# Designing a minibinder for a Bordetella GGDEF domain-containing protein

The target is a GGDEF domain-containing protein from Bordetella.

Target sequence: MGFAVVDIDHFKQINDTYGHDVGDVVLAFVGKMMNEFFRESDCVARFGGEEFCVLMQDVDEGGMQRLLERFRVALGDCVVTHSAGTVSITASIGAVLVKTSVAGIDRAFRSADLALYKAKADGRNRVRIAPSAEQSHAGNPANRLCYPARCELSIGCIRPG

Starting binder: MKKEGYVQVAREPIELKNGINFIAYFDLDDGELPIAIYVYKEDVEEAVEIAKDIALKIAKKRGAKKVKIIAYLPDGSKKEIELEVKQ

The predicted pose of the binder on its target:
């Protein structure tokens, strides 16, 4: 399975330019766009102010790259029309393959977050995949903040198989 | 913040602030592609026309022949619009 962190590029700038009301609209419609784009077997969640994550079932690295690239390009075509002009949105995406159960989500998050940082450093509006999913071992102690109880209830779709 | 709990993205309509939310579905060779459009117009028919114009531009850019647009109205209902893209 694949895990990705999606971060809206220049979100502070959107808020500063158009106000927090427009920023809230942007967050809501990115979330809705993700729910429409990703499969029902995939799980989309939001955490933090402008960060989203997605858990993708039944993907290899090539498939994950194509899926996330297709999403990134589609998001770039999304439009908010405002009286002062149009607001266009891009996102930077960090991703990693994981072969493991929910117990590895916290480690996968750290790997995806590092890849996200690289995507931003490389000029934003791009996908970066961490080098190896096998380095994100699910056998480490489970992150109890979310997955054993919260991810099953809050995310709804994060299940092995 | 990154280690805070995860919250599933709600499927609920966004709270509308002087505007209307649309999802345009483009029928492309590699599958249906959803694209979000938000129009800051309170008049539903005016907002629909703006969204149709935007969707047609995207359709020409991407080579789609048909577009389905779903408007998410303030009362919680949906309006469905189909367009054929003329070359």
């Amino acid at each position: 399975m694949g895990f990705a962190v999606v971060d809206i590029d220049h979100f502070k700038q959107i808020n500063d330019t158009y106000g927090h009301d427009v920023g809230d609209v942007v967050l809501a419609f990115v979330g809705k766009m993700m729910n429409e784009f990703f499969r029902e077997s995939d799980c989309v969640a939001r955490f933090g102010g402008e960060e989203f994550c997605v858990l993708m079932q039944d993907v290899d690295e090539g498939g994950m790259q194509r899926l996330l690239e297709r999403f990134r390009v589609a998001l770039g075509d999304c439009v908010v029309t405002h009286s002062a002009g149009t607001v266009s949105i891009t996102a930077s995406i960090g991703a990693v393959l994981v072969k493991t159960s929910v117990a590895g989500i916290d480690r996968a998050f750290r790997s995806a977050d590092l890849a996200l940082y690289k995507a931003k450093a490389d000029g934003r509006n791009r996908v970066r995949i961490a080098p190896s999913a096998e380095q994100s071992h699910a056998g480490n102690p489970a992150n109890r903040l979310c997955y054993p109880a919260r991810c099953e209830l809050s995310i709804g779709c994060i299940r092995p198989g | 913040m990154k280690k805070e709990g995860y919250v599933q993205v709600a499927r609920e309509p966004i709270e509308l602030k002087n505007g209307i939310n649309f999802i345009a579905y483009f029928d492309l060779d590699d599958g249906e592609l959803p694209i979000a459009i938000y129009v800051y117009k309170e008049d539903v028919e005016e907002a629909v026309e703006i969204a149709k114009d935007i969707a047609l531009k995207i359709a020409k850019k991407r080579g789609a022949k048909k577009v389905k647009i779903i408007a998410y109205l303030p009362d919680g209902s949906k309006k469905e619009i189909e367009l054929e893209v003329k070359q």

None of these binders was made or tested, and all structures and binding effects are computed predictions.

## The second strand and the N-terminal loop

The first step changed the binder with Ile35Val/Tyr38Phe, and predicted binding improved. Both residues lie on its second strand. Val35 stayed against the target's Asp77 and Cys78. Phe38 lost a hydrogen bond to Thr81 but kept the backbone pairing with Val79 and Thr81, along with the ring's contacts to Val25, Phe29 and Val80. That greasy patch plausibly suits a ring without a hydroxyl, though the binder also shifted and neither change was tried alone. Both were carried forward.

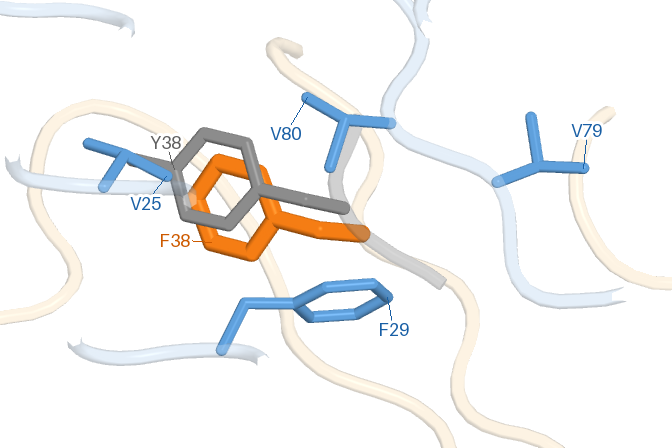
Tyr38Phe, with the old side chain in gray, the new one in orange, and the target's Val25, Phe29, Val79 and Val80 in blue. Throughout, dashed lines are the polar contacts of just the one model drawn; the text counts only contacts that most of the models share.

Next came Lys3Phe/Tyr72Lys, which made the modelled interaction much weaker than in the best design so far. The binder could no longer be placed reliably. Lys3, in the N-terminal loop, had no lasting contact, while Tyr72, on the third strand, had rested against the target's Lys32. Putting another positive charge there may have been unfavorable.

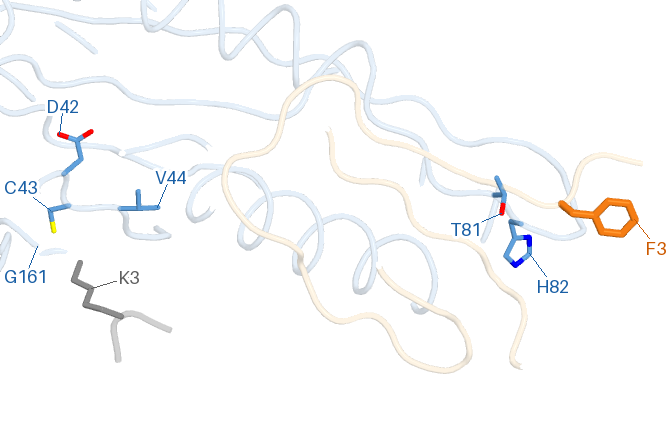
Lys3Phe, overlaid on the earlier pose, with the target's Asp42, Cys43, Val44, Thr81 and His82.

With Gln8Arg/Val39Asn, predicted binding fell sharply, and the binder's position became uncertain. Loop residue Gln8 had no regular partner, and Val39 only grazed the target's Thr81, so the contacts explain little. Asparagine favors strands less than valine does and might have unsettled the second strand.

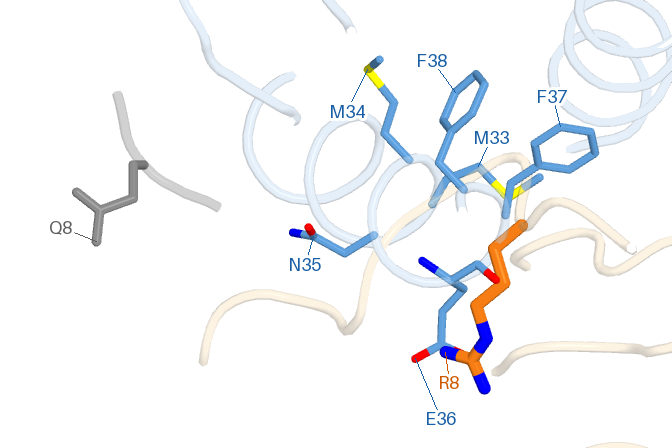
Gln8Arg, overlaid on the earlier pose, with the target's Met33 through Phe38.

Ala10Gly/Leu33Val strengthened the modelled interaction. Gly10 brushed the target's Arg46 and Leu153, where alanine had made no steady contact. On the second strand, the shorter Val33 kept only a light touch on Arg70 and Ala74, against which leucine had sat. The binder's Ala36 gained contact with Cys78, while its Phe38 lost Phe29. A more flexible loop or a more strand-friendly residue could account for the gain. This became the best design so far.

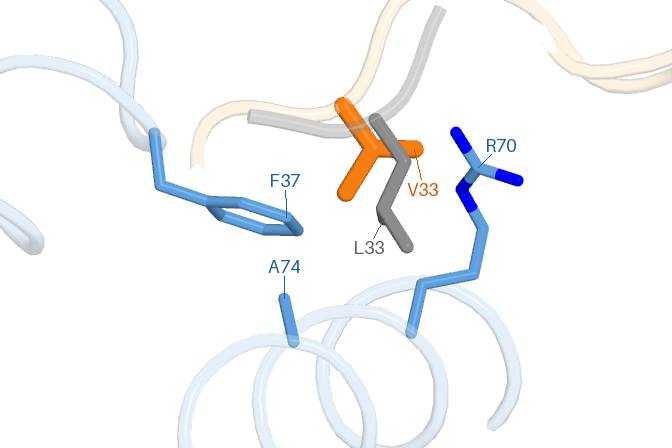
Leu33Val beside the target's Phe37, Arg70 and Ala74.

## Along the target's Cys78 to His82

Step five, Pro13Val/Ala36Pro, reduced predicted binding. Loop position 13 had no steady contact before or after. On the second strand, Pro36 preserved alanine's contacts with the target's Phe29, Met33 and Cys78 and a backbone hydrogen bond to Val79. The binder shifted, however, and its Tyr72 left Lys32. Either change could have been responsible.

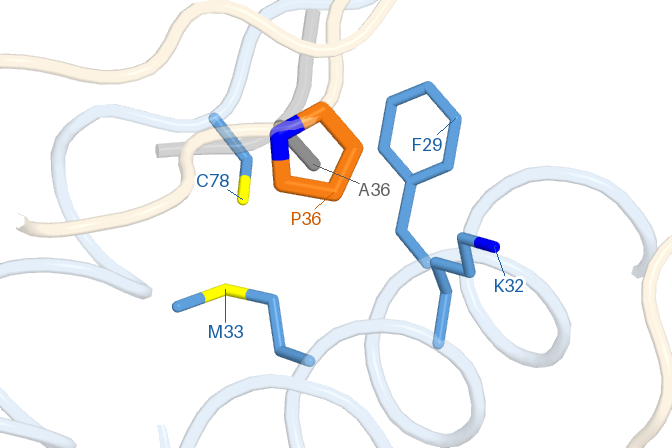
Ala36Pro among the target's Phe29, Lys32, Met33 and Cys78.

Pairing Ala36Pro with Tyr40Ile left the modelled interaction far weaker, with no dependable binding position. Tyr40, just past the second strand, had lain against the target's Val22, Val80, Thr81 and His82 and formed a backbone hydrogen bond with Thr81. Altering two residues along this edge may have been too disruptive in this sequence.

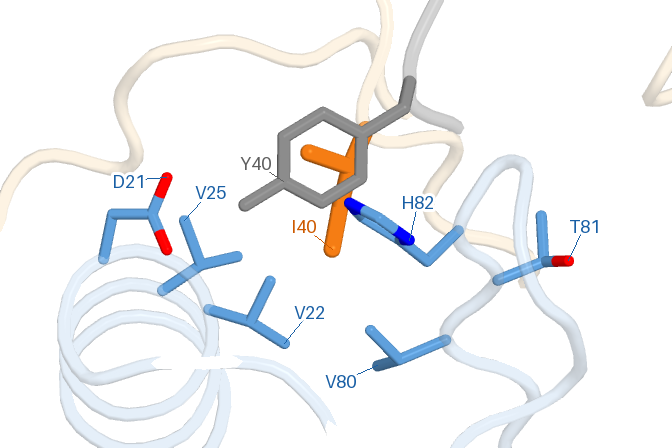
Tyr40Ile with the target's Val22, Val25, Val80, Thr81 and His82.

Under Tyr40Pro/Ile58Arg, predicted binding was greatly reduced, and the model could not settle on a placement. Proline has no backbone NH to donate, which may have compromised the pairing with the target's Thr81. Ile58, on the binder's helix, had leaned on Asp77. Arginine could in principle pair with that acid, but the binder's Lys61 and Arg62 were already nearby.

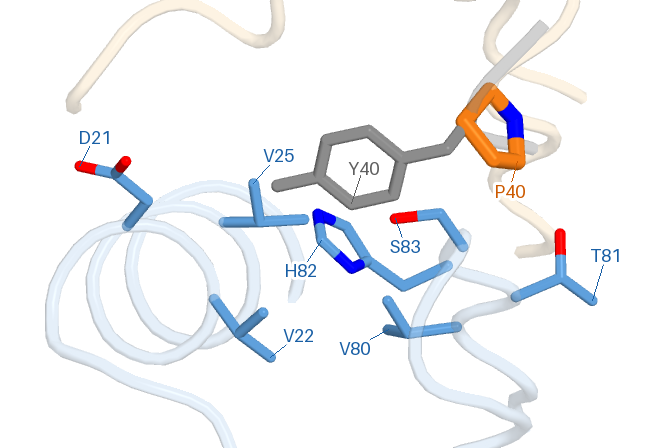
Tyr40Pro with the target's Val22, Val80, Thr81, His82 and Ser83.

The modelled interaction also weakened greatly with Leu16Thr/Tyr40Leu, and the arrangement of the complex was unclear. Loop residue Leu16 had covered Val25 and Ala28 on a target helix. Threonine is smaller and more polar, so it may have covered them poorly, although the leucine at position 40 could also have contributed.

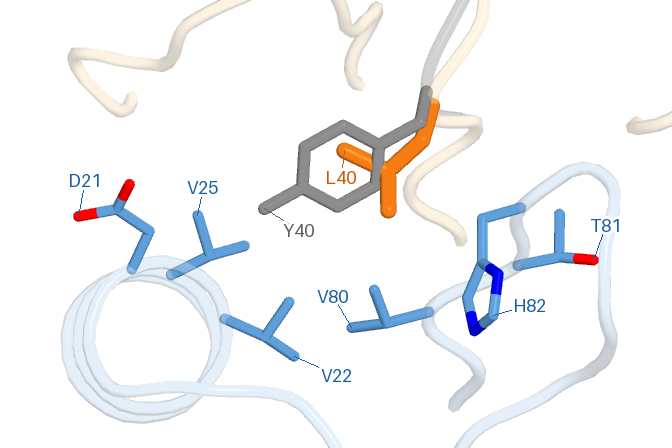
Tyr40Leu with the target's Val22, Val25, Val80, Thr81 and His82.

Step nine combined Arg11Gly/Pro13Val/Ala36Pro, and predicted binding was reduced. Gly11 gave up arginine's faint contact with the target's Leu153, Val13 had no steady partner, and Pro36 retained alanine's neighbors. As the binder moved, its Ile14 and Leu16 lost Ala28 and its Tyr72 lost Lys32. Adding the glycine did not rescue the pair from step five.

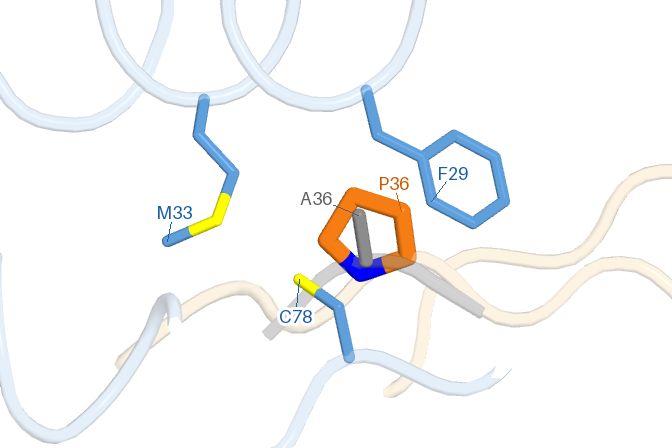
Ala36Pro against the target's Phe29, Met33 and Cys78.

Asn21Ala/Ala36Pro/Tyr40Ile made the modelled interaction much stronger. On the first strand, Asn21 had only skimmed the target's Phe29 and Lys32, whereas Ala21 settled against Phe29. Pro36 kept its nonpolar contacts but lost the backbone bond to Val79, and Ile40 kept all of tyrosine's partners. The binder shifted, bringing its Ile14 onto Val25, its Leu16 onto Val22 and its Lys17 into a salt bridge with Asp21.

This variant differed from step six only by Asn21Ala, so that change made the difference in this combination. Removing a polar amide beside the Phe29 ring probably allowed a closer fit. All three changes were kept in the best design so far.

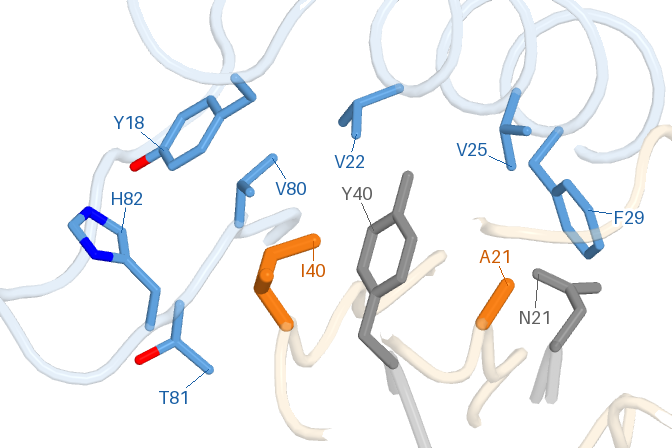
Tyr40Ile and Asn21Ala with the target's Tyr18, Val22, Val25, Phe29, Val80, Thr81 and His82.

## The loops and the edges of the interface

Predicted binding dropped steeply with Val7Gln/Asp30His, which left the binder without a well-defined position. Both residues sit in loops. Val7 had bonded to the target's Arg46 through its backbone, something glutamine could also do. Asp30 had formed a salt bridge with Arg70, which a mostly neutral histidine cannot replace, making it the likelier cause.

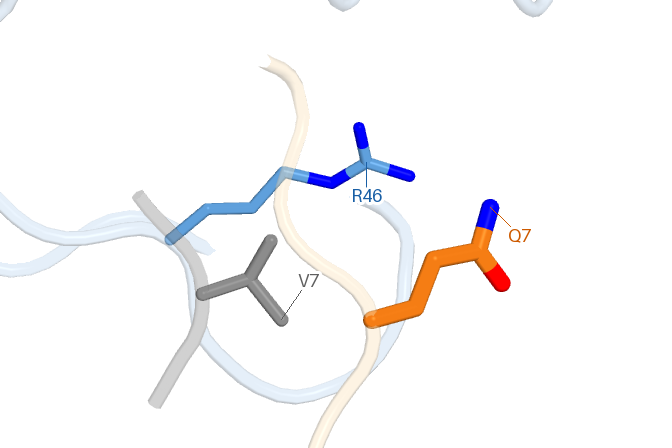
Val7Gln, overlaid on the earlier pose, beside the target's Arg46.

After Glu15Pro/Ile50Thr, predicted binding was essentially unchanged. Loop position 15 grazed the target's Val25 and helix position 50 grazed Thr81, both before and after, which may explain their tolerance. The binder's Tyr72 lost contact with Lys32 at no evident cost. The changes were not kept.

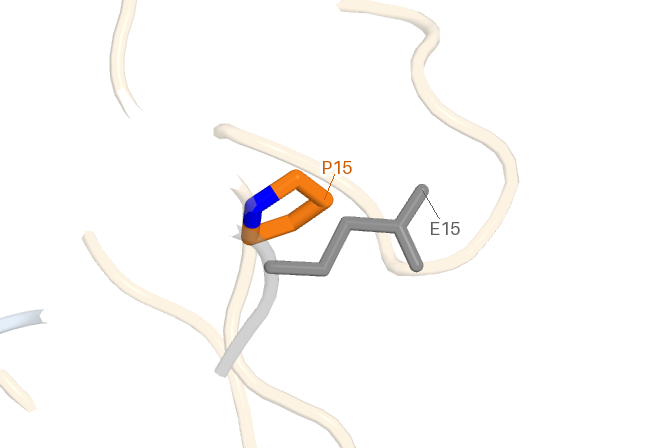
Glu15Pro, with no target residue close enough to be drawn.

Glu12Gln/Pro34Gln gave a far weaker modelled interaction and no trustworthy placement. Glu12 was a loop residue without a steady partner, but Pro34, on the second strand, had nestled against the target's Met33, Glu36 and Phe37. A flexible, polar glutamine probably suits that largely nonpolar spot less well than a compact ring.

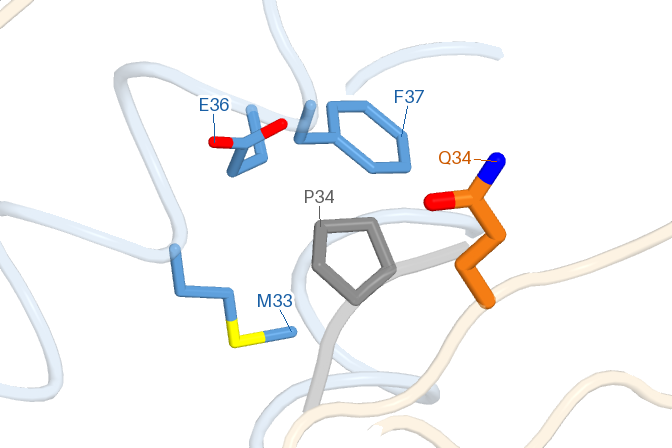
Pro34Gln beside the target's Met33, Glu36 and Phe37.

With Tyr6Arg/Val35Leu, predicted binding was much reduced, and the binder's location was again in doubt. Loop residue Tyr6 had touched the target's Cys151, and Val35 had fitted against Ala74, Asp77 and Cys78. Arginine may have been unwelcome near the target's Arg46. Alternatively, leucine may have fitted badly where isoleucine and valine, both branched next to the backbone, had been accommodated.

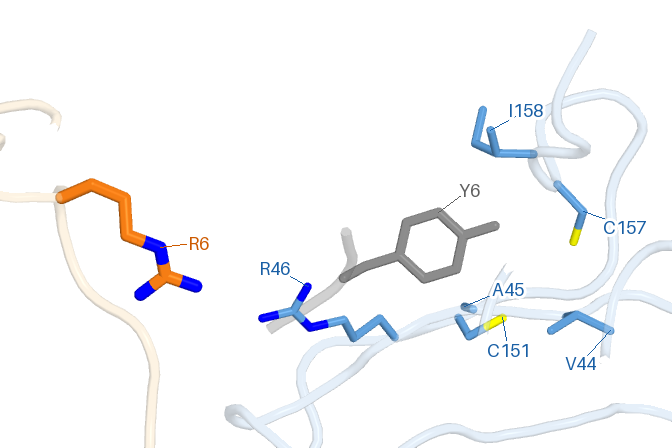
Tyr6Arg, overlaid on the earlier pose, with the target's Val44, Ala45, Arg46, Cys151, Cys157 and Ile158.

Pro13Val/Leu56Ile weakened the modelled interaction considerably. Neither the loop position nor the helix position had steady target contacts, before or after. Yet the binder shifted, separating its Val9 from Arg46, its Lys17 from Asp21 and its Pro34 from Phe37. The effect was presumably indirect, perhaps through the loop's shape or the helix's packing.

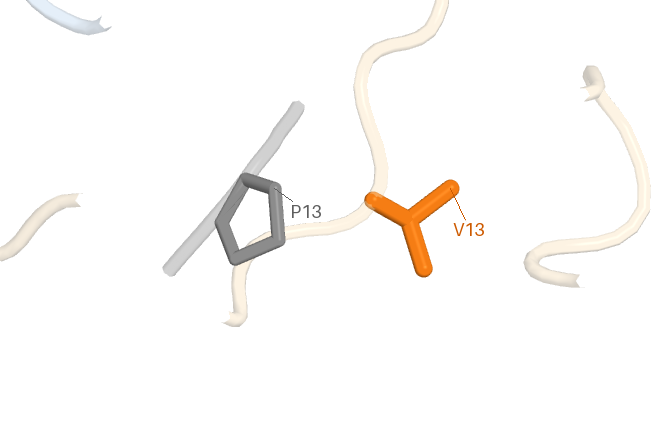
Pro13Val, with the old binder overlaid on the new pose and no target residue close enough to be drawn.

## The complete interface

The best design overall came from step ten and carried Ala10Gly/Asn21Ala/Leu33Val/Ile35Val/Ala36Pro/Tyr38Phe/Tyr40Ile. Its predicted binding was much improved over the start, and its interface was modelled with confidence.

Final binder: MKKEGYVQVGREPIELKNGIAFIAYFDLDDGEVPVPIFVIKEDVEEAVEIAKDIALKIAKKRGAKKVKIIAYLPDGSKKEIELEVKQ

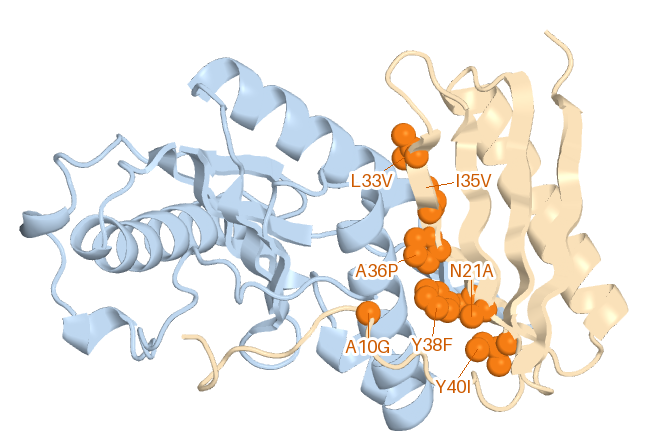
The final complex, with the target in pale blue, the binder in pale orange and the side chains that differ from the start as orange spheres.

The predictions favor a binder whose second strand pairs with the target's Val79 and Thr81, through the backbones of binder residues 38 and 40, while nonpolar side chains cover the adjoining helices. Phe38 lies over the target's Val25, Val26, Phe29 and Val80, with Ile40 reaching Val22 and His82. Compact residues suit binder positions 33 to 36, and a small nonpolar one suits position 21, facing Phe29. Pro36 and Ile40 were favored only together with Ala21.

Around this core, the favored design keeps hydrophobic loop residues: Val9 near the target's Val44 and Phe52, and Ile14 and Leu16 on Val25. It also matches the target's charges, with Lys17 opposite Asp21, Asp30 opposite Arg70, and Lys61 and Arg62 opposite Asp77.

The predictions argue against polar replacements at binder positions 16, 34 and 39, losing the acid at 30, leucine at 35, proline at 40 and lysine at 72, though each was tried only alongside another change. Even residues away from the target deserve care, since every variant that replaced the binder's Pro13 had reduced predicted binding.